Mutations in a minibinder against a gammaproteobacterial HEPN domain protein

A proline in a loop near the target's N terminus stood out in this site, ringed by aromatic and aliphatic side chains of the starting binder. The target was a HEPN domain-containing protein from Gammaproteobacteria, and the binder was a helical miniprotein of 63 residues. All structures and binding outcomes here were predicted by computation, and none came from an experiment.

Target sequence: MKLDFRHPPLYHFKKQIRRLRVIEQIKNDVKKDDADKYGYKNAVMNQFFIVQLVALWQAHIEYLITFNFDDPLNRYPQLKSTFSNQKEYKRALNSFGTPGENGINRLVDRVFNITKIMSEVRAGELSNHDTLQTLKEILKCRHEVAHTGRCHSVKLDDQLIRDYRTFILNLADSFDSEIYSKLYSSEG

Starting binder sequence: SVKLSKPKRARLRGVARWALREYPTKEEARAFFLDYLGDPNSPYNQAVAEEMMKMYDEIKAAS

That proline was target P8. The binder's first helix ran from it to the target helix bearing D173, S177 and Y180, while its second helix lay against target Y11. Each variant was made from, and compared with, the parent sequence, meaning the best design up to that point.

Variant 1. P7Q with R11D was predicted to bind far worse and could not be placed reliably on the target. Binder P7 had packed against target S177, E178 and S181. Binder R11 had formed a salt bridge with target D173, hydrogen-bonded to S177 and lain against D176 and Y180. An aspartate would probably be repelled by this acidic patch, although the two mutations could not be judged separately.

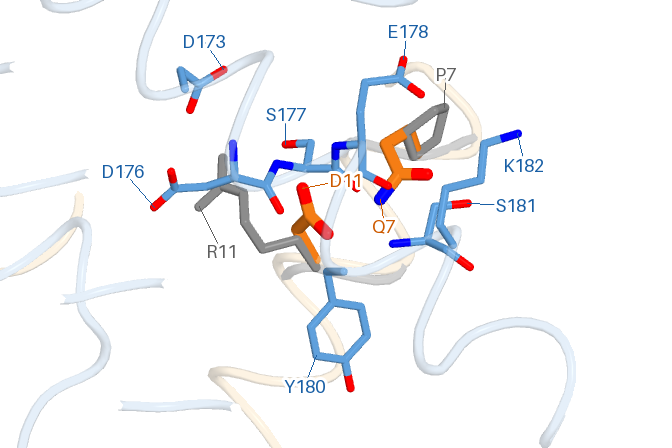
R11D and P7Q overlaid on the parent pose near target D173, S177 and Y180, with old side chains gray, new ones orange and target residues blue. These views use one predicted model apiece and draw its polar contacts as dashes; the text follows the consensus of the predictions, so the two can differ.

Variant 2. K8L with R21Y was expected to reduce affinity sharply, and its binding mode was uncertain. Both mutations were in the first helix. Leucine could not keep the salt bridge from binder K8 to target D173. Tyrosine removed a positive charge close to target R75, but any relief of repulsion did not rescue the pair.

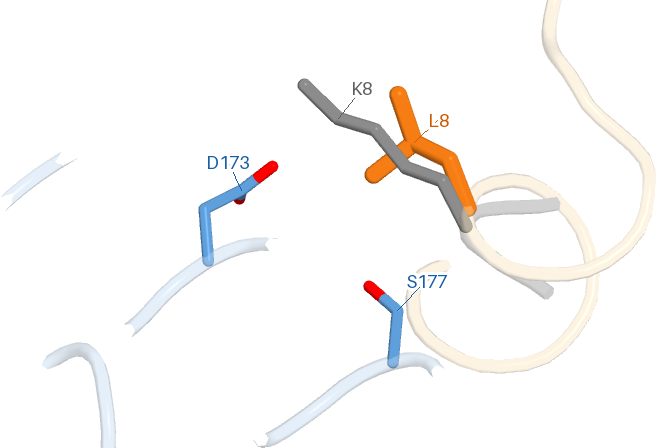
K8L overlaid on the parent pose beside target D173 and S177.

Variant 3. With A10P and W18F, predicted affinity fell steeply and no dependable complex emerged. Binder A10 had rested on target Y180, and a proline there could distort the first helix. Binder W18 had packed on target F5, R6, P8 and F67 and hydrogen-bonded to the R6 backbone. Phenylalanine is smaller and lacks the indole NH, so either mutation might have been responsible.

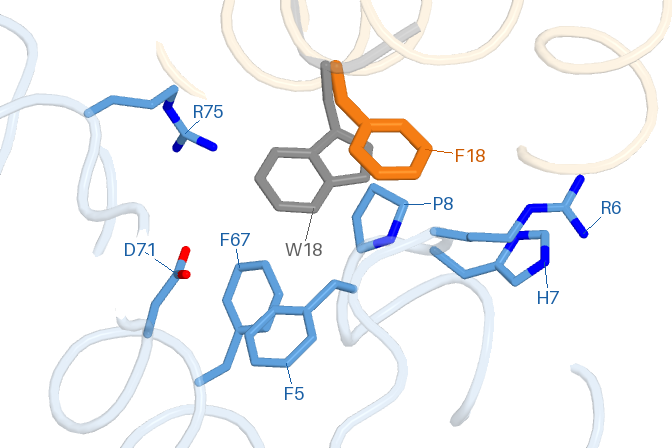
W18F overlaid on the parent pose among target F5, R6, P8 and F67.

Variant 4. R11K with R17Y gave a much poorer predicted binder, with no clear position on the target. Lysine kept the charge of binder R11, but perhaps could not reach target D173 and S177 together as arginine had. Binder R17 had only grazed target R75, Y76 and Y180, though its replacement may also have contributed.

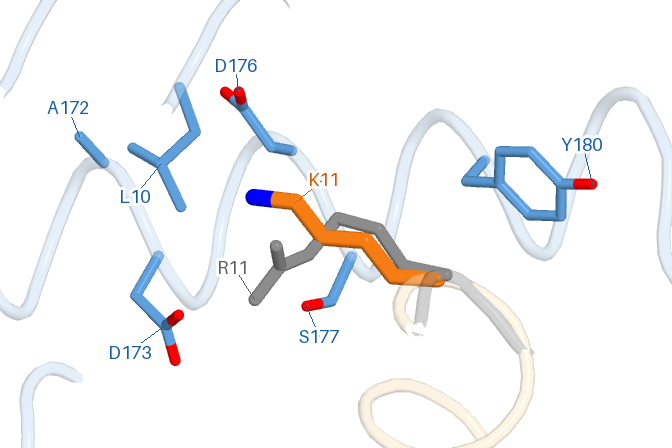
R11K overlaid on the parent pose near target D173, D176, S177 and Y180.

Variant 5. P7A alone was predicted to bind worse. At this position early in the first helix, alanine still packed on target S177 and E178 but lost proline's contact with S181. The ring probably covered more of the target helix than a methyl group could, and may also have steadied the binder's backbone.

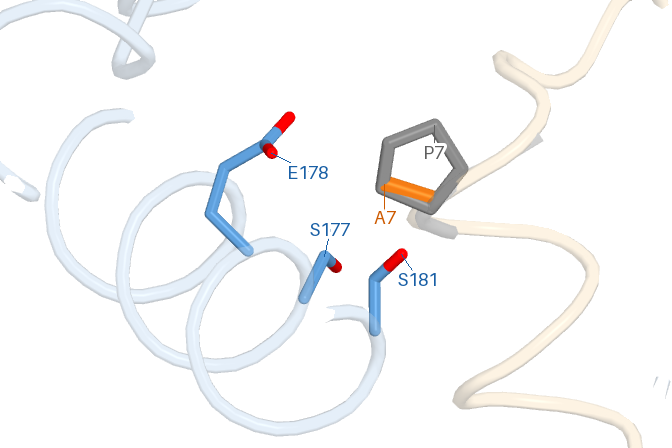
P7A beside target S177, E178 and S181.

Variant 6. Y36H was predicted to destabilize the complex severely, leaving its geometry unresolved. Binder Y36, in the second helix, had packed on target P8, L10 and Y11 and made a backbone hydrogen bond with K14. The smaller, more polar histidine ring was presumably a poor substitute on this largely hydrophobic surface.

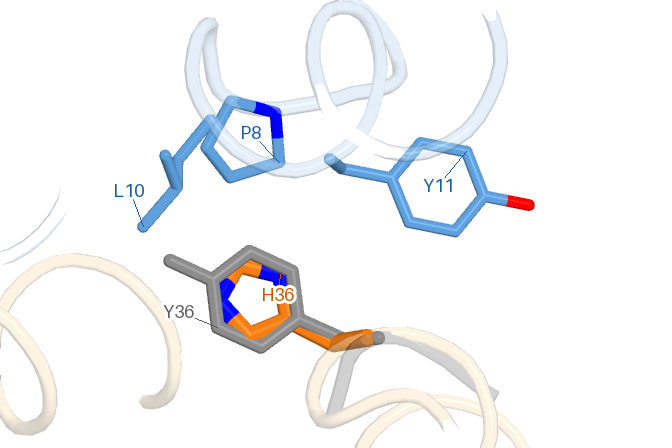
Y36H overlaid on the parent pose near target P8, L10 and Y11.

Variant 7. Predicted affinity dropped greatly for R11F with W18E, and the binder found no convincing placement. Phenylalanine could not supply the polar bonds from binder R11 to target D173 and S177. Glutamate put a charge where binder W18 had covered target P8 and F67. Both changes looked chemically costly, and their shares of the loss were unknown.

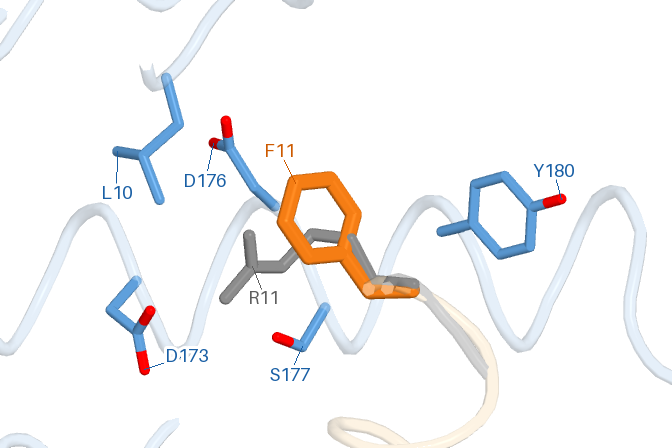
R11F overlaid on the parent pose near target D173, S177 and Y180.

Variant 8. V15W by itself was a far poorer predicted binder, and its modelled arrangement was unreliable. Binder V15, in the first helix, had packed on target P8, which binder W18, F32 and Y36 also touched. A bulky indole probably did not fit in this already crowded space.

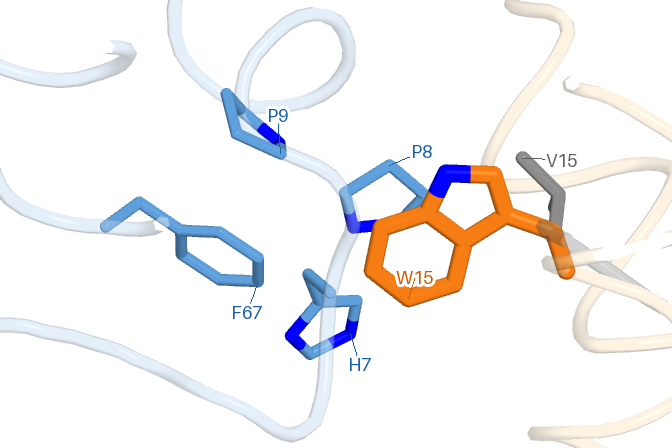
V15W near target H7, P8, P9 and F67.

Variant 9. K8R with A10R was expected to reduce affinity substantially and yielded no trustworthy structure of the complex. Arginine could in principle have kept the salt bridge from binder K8 to target D173. Replacing binder A10 was the more drastic change, since it put a long, charged side chain where a methyl group had met target Y180. Crowding there was plausible but unproven.

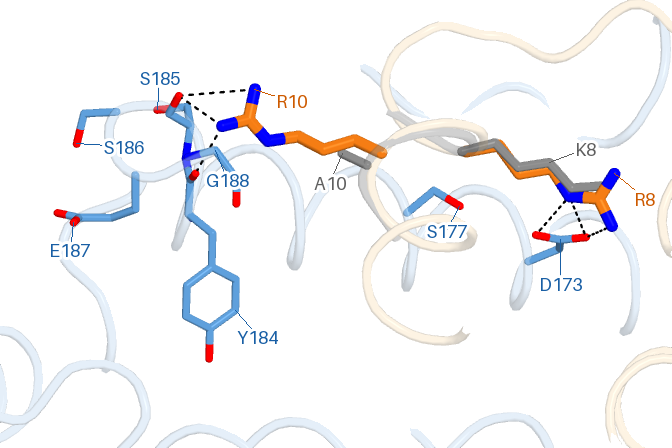
A10R and K8R with target D173, S177 and Y184 through G188.

Variant 10. Y23K with L37M was predicted to bind better. In the loop after the first helix, binder Y23 had brushed target R6 and H7, whereas K23 made no lasting contact. Binder M37, in the second helix, only skimmed target K14, as leucine had. Elsewhere, binder A10 gained packing on target S181, binder K8 lost its packing and salt bridge with target D173, and binder W18 left target F5. These shifts did not readily explain the gain. This variant became the parent sequence.

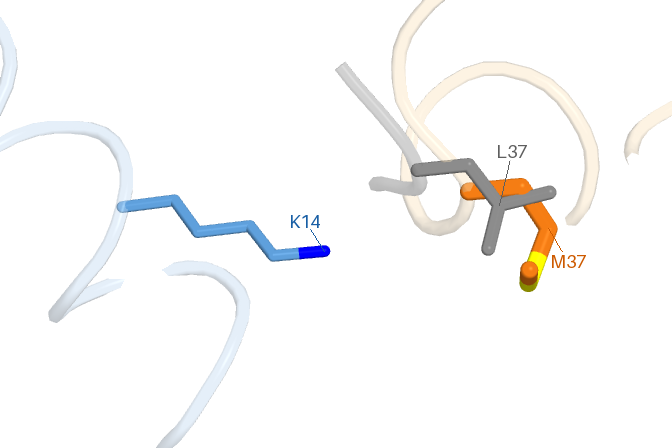
L37M beside target K14.

Variant 11. M37L, which restored the original leucine, was expected to enhance affinity further. Either side chain made only marginal contact with target K14, and binder W18 lost its packing on target R6, so the contacts offered no explanation. The result suggested that Y23K, rather than methionine, had driven the previous gain. This variant became the parent sequence, carrying K23 and L37 forward.

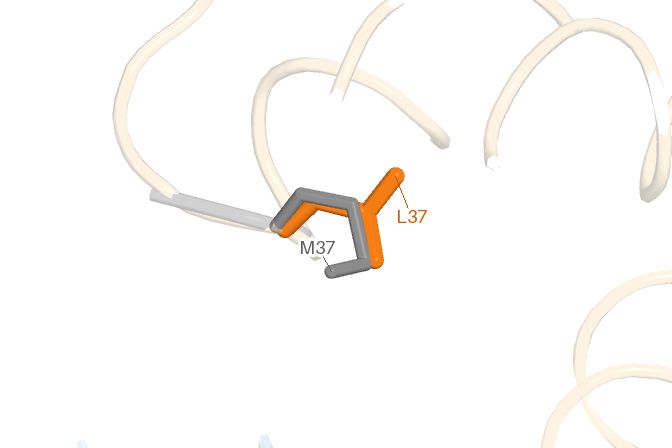
M37L, with no target residue close enough to be drawn.

Variant 12. R11I with D35F was predicted to bind much worse than the new parent sequence, without settling into a credible complex. Isoleucine could not replace the salt bridge from binder R11 to target D173. Binder D35, in the second helix, had packed on and hydrogen-bonded to target Y11, and phenylalanine could offer only the packing. The loss of either polar interaction may have mattered.

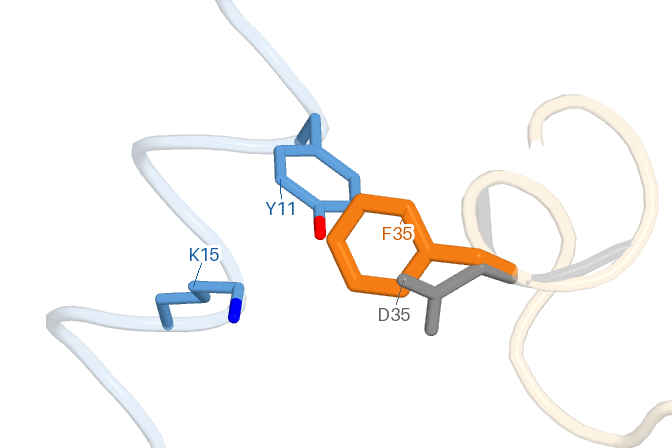
D35F overlaid on the parent pose near target Y11 and K15.

Variant 13. Y36F lowered predicted affinity drastically and left the binder's placement in doubt. In this parent sequence, binder Y36 packed on target L10 and Y11. Phenylalanine kept the ring and removed only the hydroxyl, for which no hydrogen bond to the target had been seen. The contacts therefore did not account for so large a loss.

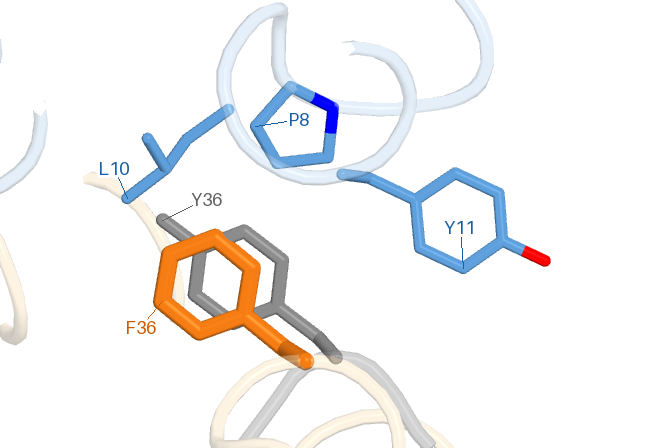
Y36F near target P8, L10 and Y11.

Variant 14. R13Q with R21K made a much poorer predicted binder whose orientation was undetermined. In the parent's first helix, R13 packed on target E187, while R21 by now formed a salt bridge with target D71 and packed on R75 despite their like charges. Glutamine removed a positive charge near E187. Lysine kept its charge but lacked the flat guanidinium group that can stack on another arginine. Neither effect was isolated.

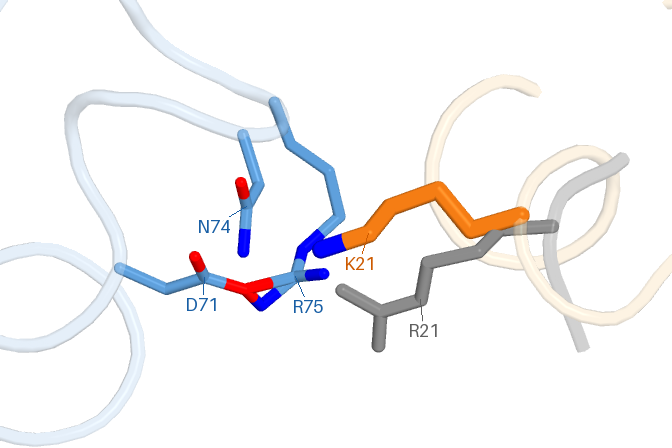
R21K overlaid on the parent pose near target D71, N74 and R75.

Variant 15. Y36R was predicted to destabilize the complex greatly, and no well-defined binding mode remained. A flexible, charged side chain replaced the binder ring that had lain on target L10 and Y11. Together with the histidine and phenylalanine results, this suggested that the position needed tyrosine's particular combination of size, ring and hydroxyl.

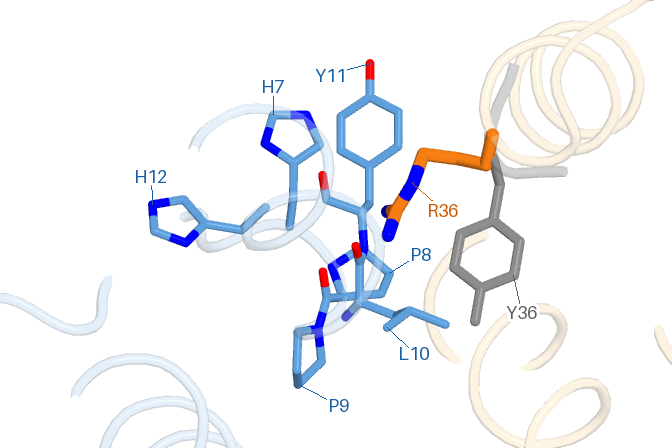
Y36R overlaid on the parent pose near target P8, L10 and Y11.

Variant 16. For A10R with D35L, predicted affinity again fell a long way, and the interface could not be modelled with confidence. Binder A10 had fitted against target Y180 and S181, where arginine may have been too large. Leucine could not keep the hydrogen bond from binder D35 to target Y11. Both positions had changed only in pairs, so the cause stayed ambiguous.

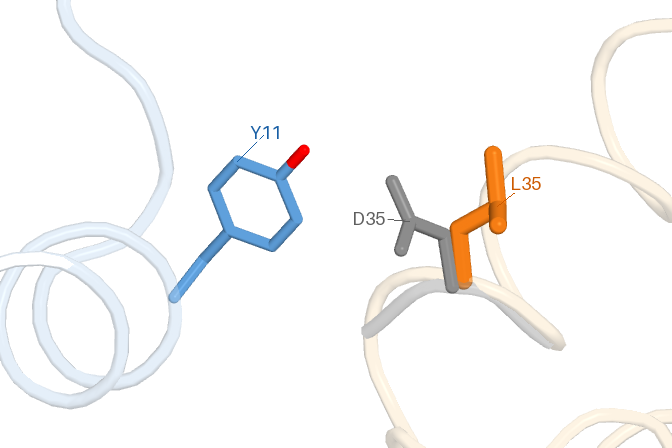
D35L overlaid on the parent pose beside target Y11.

Variant 17. K8E with R13H was expected to bind far worse, and its position on the target was unclear. Binder K8 by now only grazed target S177, but glutamate brought negative charge toward an acidic target helix. Histidine shortened and largely neutralized the binder side chain that had packed on target E187. A poorer charge match was a possible reason in both cases.

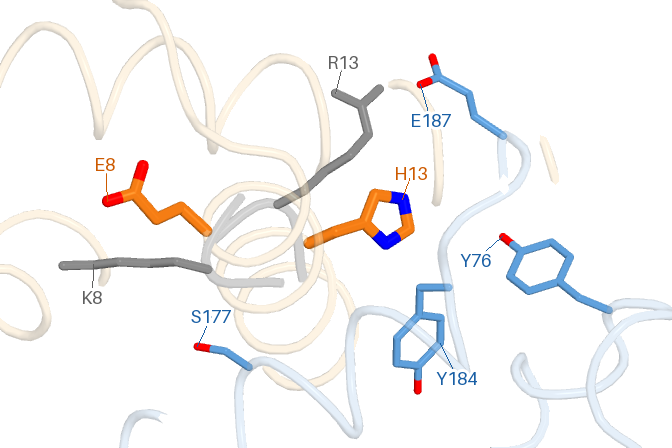
R13H and K8E with target Y76, S177, Y184 and E187.

The best design overall was variant 11. It differed from the start only by Y23K, yet was predicted to bind far better, with a confidently modelled interface. K23 had no steady target contact, so its benefit was presumably indirect.

Final binder sequence: SVKLSKPKRARLRGVARWALREKPTKEEARAFFLDYLGDPNSPYNQAVAEEMMKMYDEIKAAS

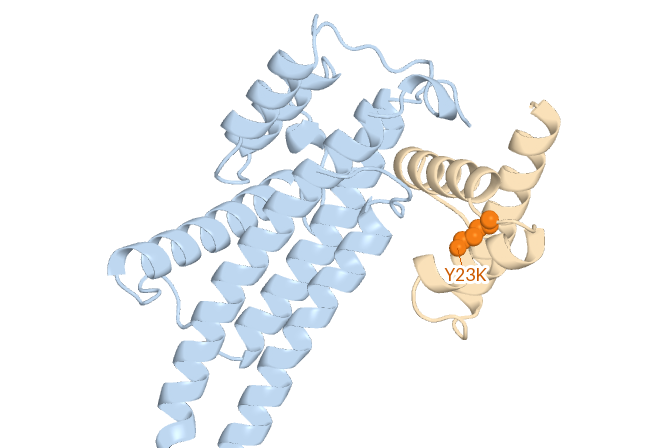
The whole final complex, with the target pale blue, the binder pale orange and the side chain that differs from the start as orange spheres.

The predictions favored a binder that enclosed target P8 and covered the neighboring L10 and Y11. This called for compact V15, aromatic F32, tyrosine specifically at 36, and W18, which packed on target H7, P8 and F67 and hydrogen-bonded to the R6 backbone. Binder D35 added a hydrogen bond to target Y11. Against target S177 through S181, the favored design kept proline at 7 and a small alanine at 10. Its arginines met the target's acids: R11 at D173, R13 and R17 at E187, and R21 at D71. At binder position 23, lysine was preferred to tyrosine.

The clearest changes to avoid, because they were made singly, were tryptophan at 15, alanine at 7, and histidine, phenylalanine or arginine at 36. The predictions also disfavored replacing the interface arginines, W18, A10 or D35, or adding acids opposite the acidic target helix, but that evidence came only from paired mutations. F32 was never varied, so its role rested on contacts alone.